# Design review: a minibinder against a Halobacteriales nucleotidyltransferase

The target was a polymerase beta nucleotidyltransferase domain-containing protein from Halobacteriales, possibly one domain of it: MRSRTEISGVDVDAIHRILESAPVTVGVIFGSVSRGDDHERSDVDLAVAYEEGLSAAERTRERLSLIERLSVRLGTDSIDVTGIRDLPPEPHQSIRNNGVVVYGSFAEAEALLDSAESTRTKEQTIEAFDDILGDIRRVV

The starting design was a 67-residue minibinder: SREELAREFYEEVSRLLSRRVSKRTARQFARRLYRNFLYFINNFDPDDDEIYEIFRYVIRRARRILA

Structure prediction before any mutation:
Amino acid sequence: MRSRTEISGVDVDAIHRILESAPVTVGVIFGSVSRGDDHERSDVDLAVAYEEGLSAAERTRERLSLIERLSVRLGTDSIDVTGIRDLPPEPHQSIRNNGVVVYGSFAEAEALLDSAESTRTKEQTIEAFDDILGDIRRVV
Amino acid sequence: SREELAREFYEEVSRLLSRRVSKRTARQFARRLYRNFLYFINNFDPDDDEIYEIFRYVIRRARRILA
Repeated sequence: MRSRTEISGVDVDAIHRILESAPVTVGVIFGSVSRGDDHERSDVDLAVAYEEGLSAAERTRERLSLIERLSVRLGTDSIDVTGIRDLPPEPHQSIRNNGVVVYGSFAEAEALLDSAESTRTKEQTIEAFDDILGDIRRVV
Repeated sequence: SREELAREFYEEVSRLLSRRVSKRTARQFARRLYRNFLYFINNFDPDDDEIYEIFRYVIRRARRILA
């Protein structure tokens, strides 16, 4: 599953250690580049699962803290951290196909994606077509 | 069958995309659209008219964007 991220200089062990010290249970690297899309400099996209019991405000604070710590450690500002339960539907398949689990287990990550998909509304699913079409329009 | 329809959806969006973007980029976007289409079918049990309406809507929008 890990393939070409090493060329971009992604230090998976450093990410693991940062996540280990944070109130998260799972961390997965994924990306718009999906290891096959090179149309511009790649962001490091990280999906995390926060420990249960954190409030919305606490999750926001932890997200910002993680972005800062990762940016410093990896030497780049092109870092995005998103709650795995908050992801829109289209990244789910990128994670399943090309994701690199850097903290927690693959089984936990898949269970979280499955759970998020089962609670996704019909309206959100229909809206996702327009989001994807919007992304297409931005690159043509 | 619904599987055949989903395959037709994928093939059509792939064809439209390939005219304007690289094969890799076309495949990436077509897979995103396809998987969302399957999610819609598999999780909300829409009737055939609804499925076809979504199919036509997405293709029409894609044709306009990729014209």

The starting binder gripped a helix near the target's C-terminus, mainly through its own second and third helices. That target helix offered hydrophobic side chains (Ile126, Phe129, Ile132, Leu133, Ile136, Val139) bordered by charged ones (Lys122, Asp130, Asp135, Arg137).

All structures and binding outcomes here are predictions, with no affinity measurements behind them. Each step made two substitutions in the current lead, initially the starting design, and was compared with that lead.

## 1. Asn36His and Tyr39Thr

This pair was predicted to be strongly deleterious. In helix 2, His36 gained packing but lost asparagine's hydrogen bond to target Arg120. Thr39 gave up tyrosine's contacts with target Glu117, Arg120 and Thr125, probably because it was too short. Either loss could have mattered.

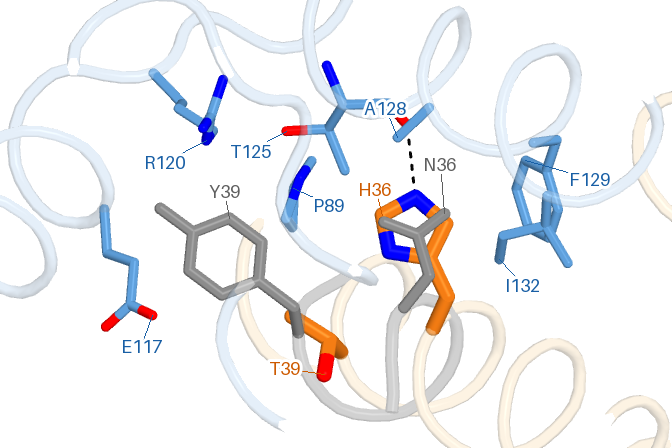
Asn36His and Tyr39Thr near target Arg120, Thr125 and Phe129, with old side chains gray, new ones orange and target residues blue. Only one of the repeated predictions is pictured each time, with dashes for its possible hydrogen bonds; the text goes by what most predictions agree on, which may be fewer bonds.

## 2. Thr25Lys and Tyr57Lys

The two lysines were predicted to be neutral, and the lead stayed. Position 25 had no steady contact either way. In helix 3, Lys57 lost tyrosine's packing and hydrogen bond with target Asp130, suggesting that these were dispensable.

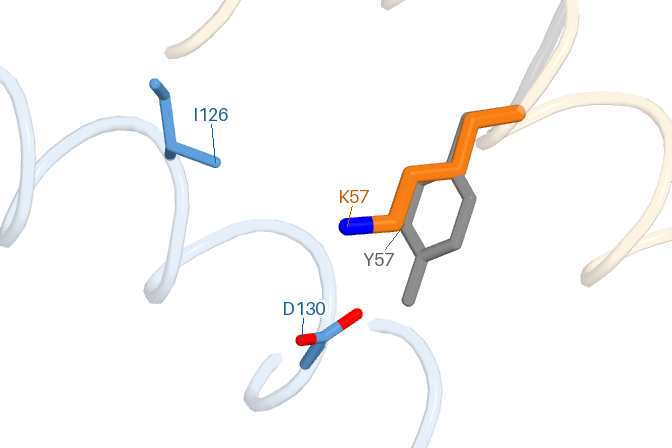
Tyr57Lys near target Ile126 and Asp130, with the old binder overlaid on the new pose.

## 3. Phe9Tyr and Arg32His

This variant underperformed in silico. Position 9, in helix 1, only grazed target Phe129 with either ring. His32 exchanged salt bridges to target Glu90 and Asp135 for a hydrogen bond to the Asp86 backbone. The pose shifted, bringing binder Arg24 to target Ile67, Glu68 and Ser71, but those gains evidently did not compensate.

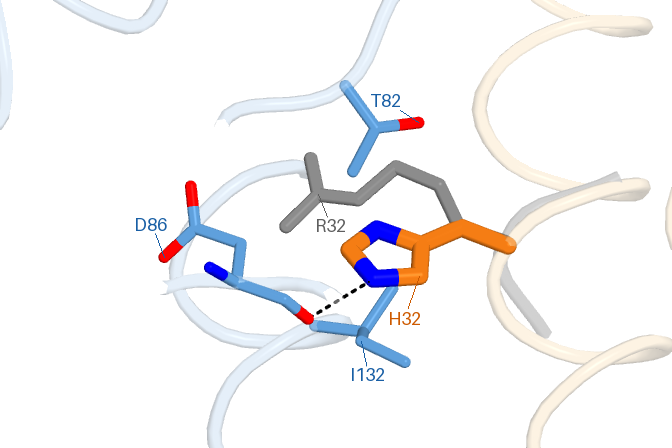
Arg32His near target Thr82, Asp86 and Ile132, with the old binder overlaid on the new pose.

## 4. Tyr39Phe and Tyr57Arg

These substitutions were predicted to be tolerated, without displacing the lead. Phe39 lost the hydrogen bond to target Glu117's backbone but still packed against Arg120 and Thr125, adding Pro88 and Pro89. Set beside step 1, this suggested that the ring mattered more than the hydroxyl. Arg57 merely brushed target Ile126.

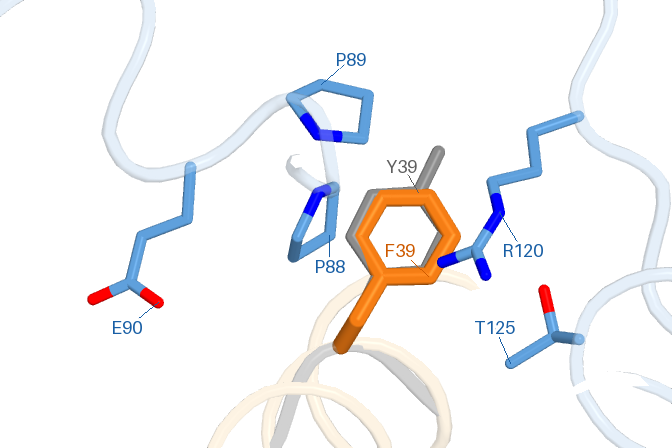
Tyr39Phe near target Pro88, Pro89, Arg120 and Thr125, with the old binder overlaid on the new pose.

## 5. Arg20Leu and Arg24His

Replacing these arginines was predicted to be damaging. Leu20, in helix 1, still rested on target Val140, while position 24 went from marginal contact to none. The binder lost positive charge against an acidic target, but the contacts did not explain the decline.

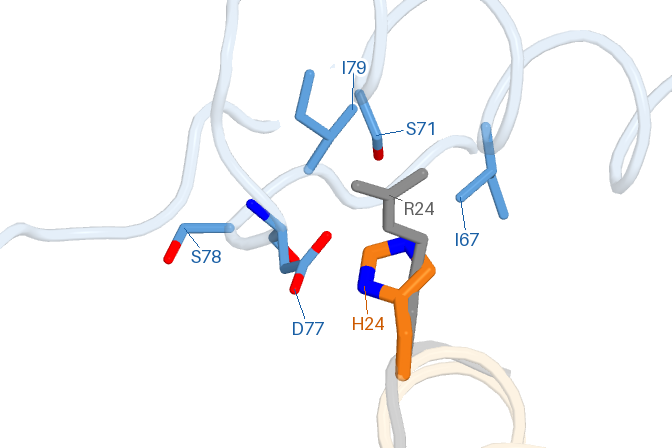
Arg24His near target Ile67, Ser71 and Asp77, with the old binder overlaid on the new pose.

## 6. Arg24Phe and Thr25Ser

The predicted effect was neutral, leaving the lead unchanged. Both positions lay at the start of helix 2, essentially outside the interface in this pose. Arg24 had only skimmed target Asp37, so there was little to lose.

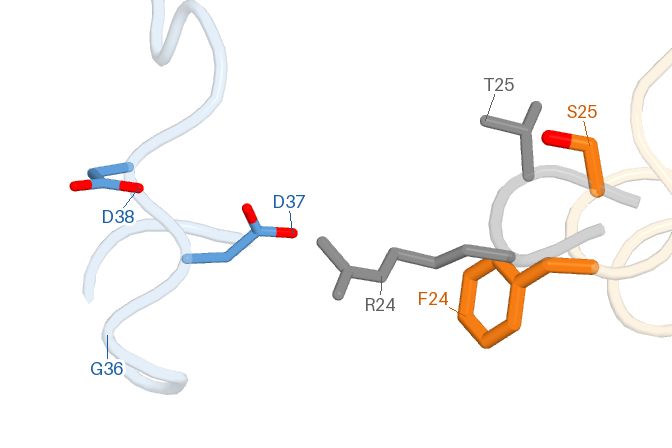
Arg24Phe and Thr25Ser near target Gly36, Asp37 and Asp38.

## 7. Arg35Leu and Val58Tyr

The pair was predicted to be deleterious. Leu35 lost arginine's contact with target Gln93. Val58 had packed on target Phe129; tyrosine also reached Ile126, Leu133 and Asp130, while binder Tyr57 lost its hold on Asp130. The larger ring may have crowded helix 3 despite adding contacts.

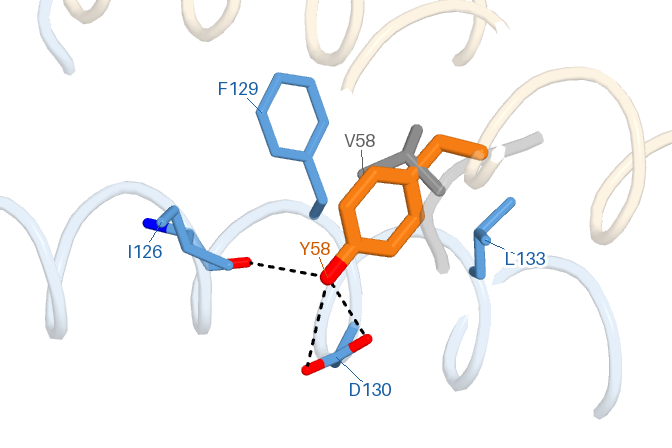
Val58Tyr against target Ile126, Phe129, Asp130 and Leu133.

## 8. Gln28Val and Arg35Asp

These helix 2 changes were predicted to be tolerated but were not kept. Position 28 made no steady contact, and Asp35 left target Gln93 and barely met Glu90. That even a charge reversal passed here pointed to Tyr58 as the likelier problem in step 7.

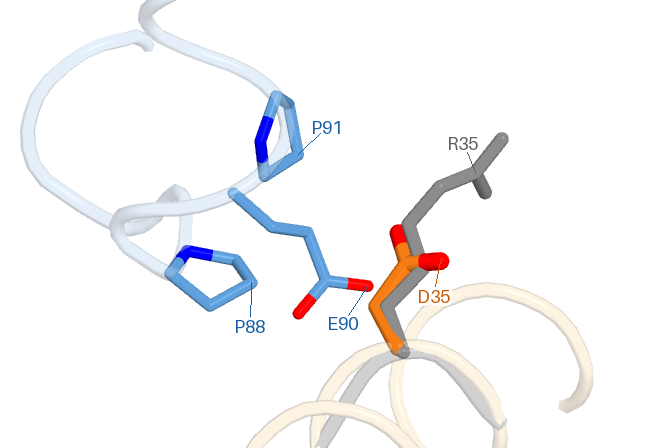
Arg35Asp near target Pro88, Glu90 and Pro91, with the old binder overlaid on the new pose.

## 9. Phe44Ser and Ile65Ala

The resulting design underperformed in silico. Ser44, in the loop after helix 2, kept target Lys122 but lost Thr121 and Thr125. Ala65, near the binder's C-terminus, kept target Arg137 but lost Leu133. Reduced hydrophobic burial was a plausible cause, though the two effects could not be separated.

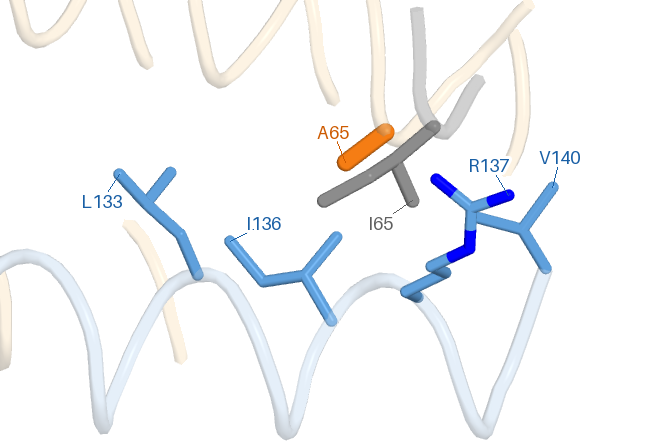
Ile65Ala near target Leu133, Ile136, Arg137 and Val140.

## 10. Phe29Asn and Phe44Leu

This combination was predicted to be severely damaging. Phe29, in helix 2, had covered target Asp135, Ile136 and Val139, whereas the small, polar asparagine reached only Ile136. Leu44 retained target Lys122 and Thr125, making position 29 the stronger suspect.

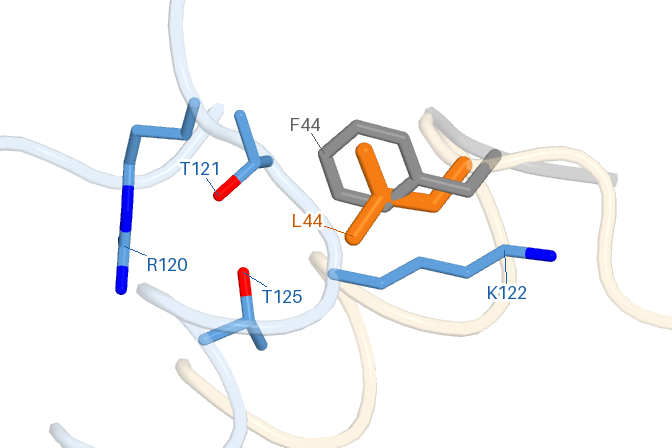
Phe44Leu near target Thr121, Lys122 and Thr125, with the old binder overlaid on the new pose.

## 11. Phe29Pro and Arg61Tyr

The variant underperformed by a wide margin in silico. Pro29 touched only target Ile136, and proline, lacking a backbone NH, may also have distorted helix 2. Tyr61 kept target Leu133 but lost the salt bridge to Asp130. The pose shifted as well.

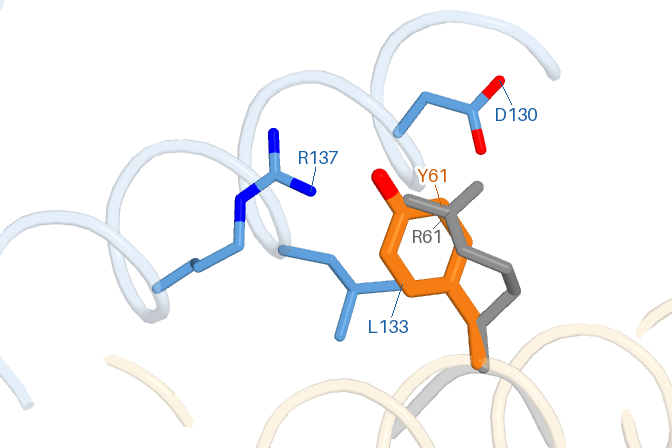
Arg61Tyr near target Asp130, Leu133 and Arg137, with the old binder overlaid on the new pose.

## 12. Val21Leu and Arg32Gln

This pair was predicted to be beneficial and became the current lead. In the loop before helix 2, the longer Leu21 packed against target Val140, which valine had barely reached. Gln32 gave up arginine's salt bridges, kept target Ile132 and hydrogen-bonded to Arg63, a partner better suited to a neutral amide than to another positive charge.

The pose shifted, placing binder Arg24 against target Ile67 and Ser71. Similar contacts had appeared in step 3, so they alone probably did not account for the gain.

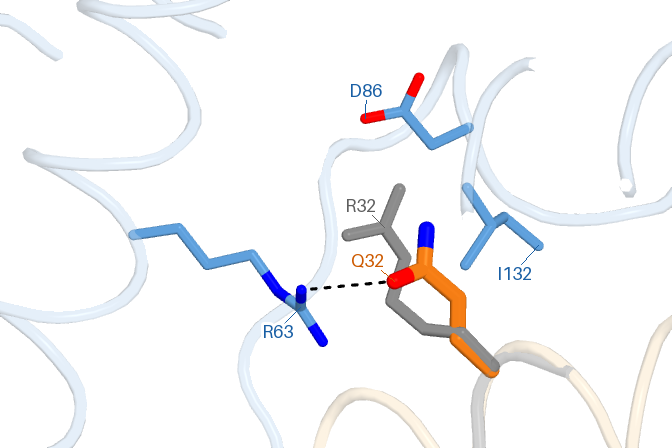
Arg32Gln near target Arg63, Asp86 and Ile132, with the old binder overlaid on the new pose.

## 13. Asn43Gly and Arg61Trp

The substitutions were predicted to be neutral and were not adopted. Gly43 lost a loop hydrogen bond to target Glu90, while Trp61 lost the Asp130 salt bridge and only grazed Leu133. The apparent dispensability of that bridge cast further suspicion on Pro29 in step 11.

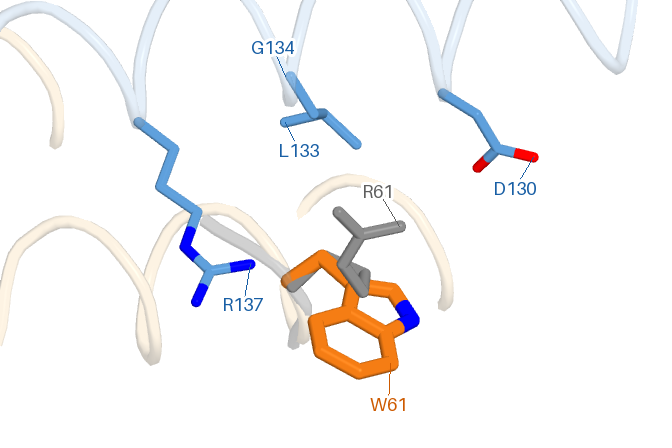
Arg61Trp near target Asp130, Leu133 and Arg137.

## 14. Thr25Ile and Phe40Tyr

This design outperformed the current lead in silico and replaced it. Position 25 now faced target Leu64, and isoleucine extended the contact to Ile67, a good match for an aliphatic side chain. Tyr40 kept phenylalanine's packing on target Lys122, Thr125 and Ile126. Binder Arg24 also gained a salt bridge to target Glu68. The contacts favored Ile25 as the explanation, but it was never tested alone.

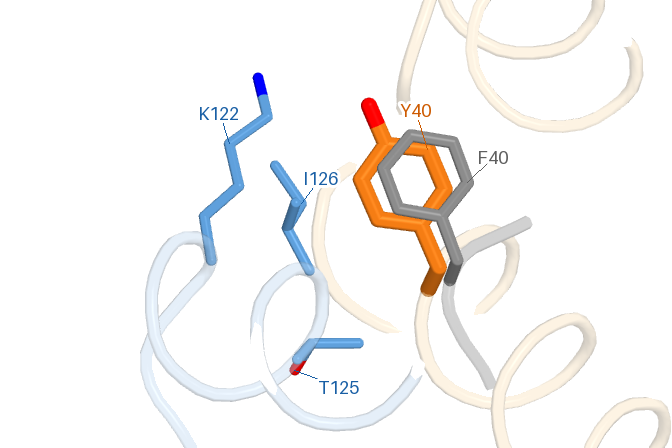
Phe40Tyr against target Lys122, Thr125 and Ile126.

## 15. Leu33Val and Phe37Glu

The pair was predicted to be tolerated, and the lead stood. In mid-helix 2, Glu37 largely withdrew from target Phe129, while Val33 picked up that ring alongside Ile132. One position may have covered for the other.

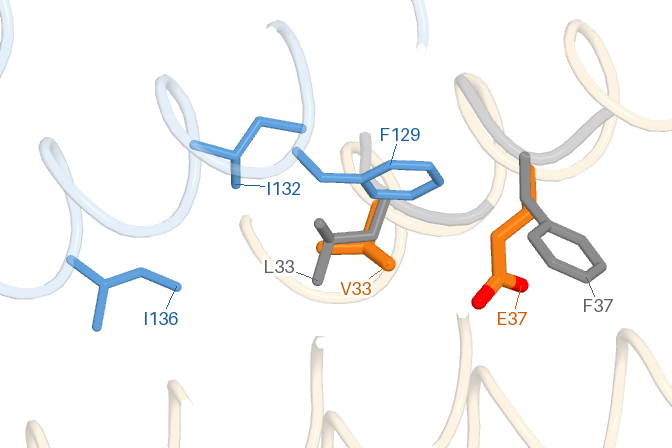
Leu33Val and Phe37Glu near target Phe129, Ile132 and Ile136.

## 16. Arg27Lys and Phe44Pro

These changes were predicted to be advantageous and were carried forward. Lys27 preserved the salt bridge to target Asp43 and the hydrogen bond to the Asp77 backbone. Pro44 abandoned target Thr121, Lys122 and Thr125, so bulk there was apparently unnecessary in this pose. Elsewhere, binder Glu53 paired with target Lys122, Leu33 met Phe129, and Asn36 met Pro88. Proline may have helped by stiffening the loop, although neither substitution was isolated.

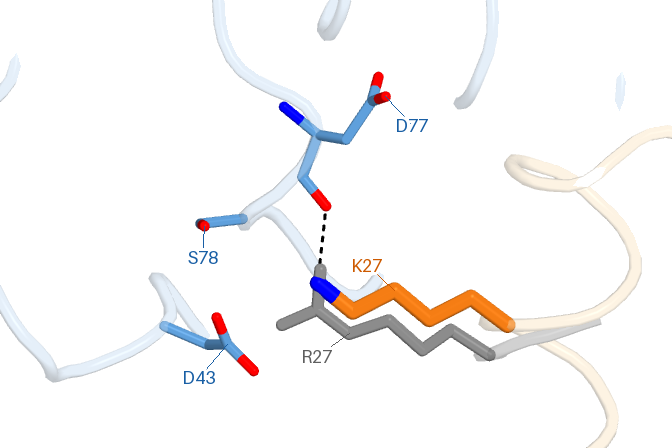
Arg27Lys near target Asp43, Asp77 and Ser78.

## 17. Gln32Phe and Leu33Ile

This step was predicted to be highly deleterious. Ile33 kept leucine's partners, but Phe32 traded the hydrogen bond to target Arg63 for packing on Thr82. Binder Lys27 and Gln28 also lost polar contacts with target Asp43, Asp77 and Val81, suggesting that the ring had pushed this part of helix 2 out of place.

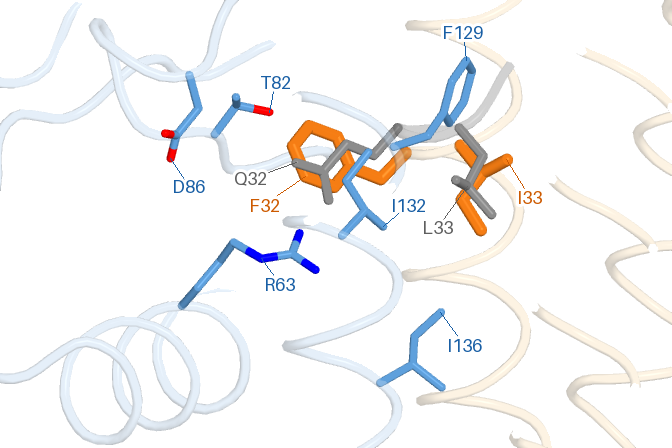
Gln32Phe and Leu33Ile near target Arg63, Thr82, Phe129 and Ile132.

## 18. Arg35Trp and Asn36Gly

The variant underperformed sharply in silico. Unlike in step 8, Arg35 now formed salt bridges with target Asp45 and Asp80, which tryptophan could not replace by packing on Leu87, Pro88 and Pro91. Gly36 lost the hydrogen bond to target Arg120 and most of asparagine's packing, and may have weakened the helix.

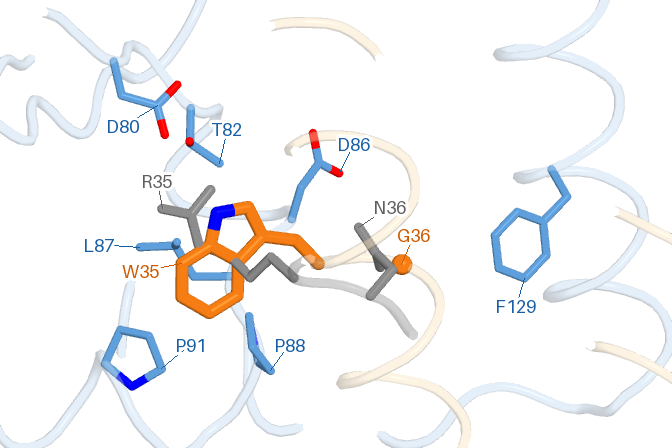
Arg35Trp and Asn36Gly near target Asp80, Leu87, Pro88 and Phe129.

## 19. Phe29Trp and Ala62Ile

These enlargements were predicted to be very damaging, and no reliable pose emerged. Phe29 had sat among target Leu64, Asp135, Ile136 and Val139, while Ala62 in helix 3 had just reached Leu133. Overpacking was plausible, but there were no dependable contacts to check it against.

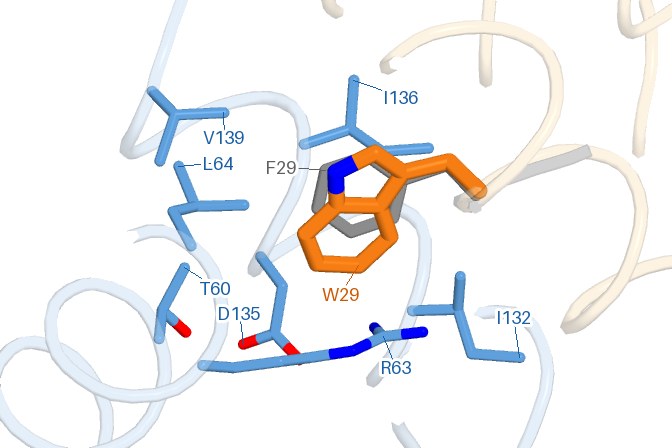
Phe29Trp near target Leu64, Asp135, Ile136 and Val139, with the variant overlaid on the earlier design's pose.

## The final design

The best design came from step 16 and carried Val21Leu, Thr25Ile, Arg27Lys, Arg32Gln, Phe40Tyr and Phe44Pro. It far outperformed the start in silico, with a confidently modelled interface.

Its sequence was: SREELAREFYEEVSRLLSRRLSKRIAKQFARQLYRNFLYYINNPDPDDDEIYEIFRYVIRRARRILA

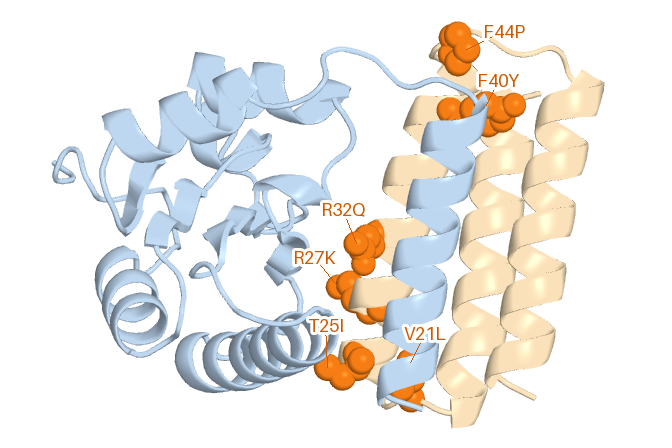
The final complex, with the target pale blue, the binder pale orange and side chains that differ from the start as orange spheres.

## What this target wants

The predictions favored a binder that covered the target's C-terminal helix while reaching the Leu64–Ile67 patch and nearby acidic residues. Because substitutions came in pairs, the preferences at individual positions remain inferences.

The favored hydrophobic surface centred on binder Phe29, whose smaller and larger replacements all accompanied steep predicted losses. Around it, the models favored aliphatic side chains at binder positions 21, 25, 33 and 65, aromatic rings at 39 and 40, and a proline in the loop at 44.

The favored polar contacts were binder Gln32 to target Arg63, and Asn36 to target Arg120. In the final pose, positive side chains at binder positions 24, 27, 31 and 35 met target Glu68, Asp77, Asp43, Asp45 and Asp80, while binder Glu50 and Glu53 met target Lys122. Binder positions 37, 57 and 61 appeared more forgiving.

The predictions argued against replacing binder Phe29 or Asn36, placing rings at 32 or 58, shortening 39, and removing the charge at 35 once it faced the target's aspartates.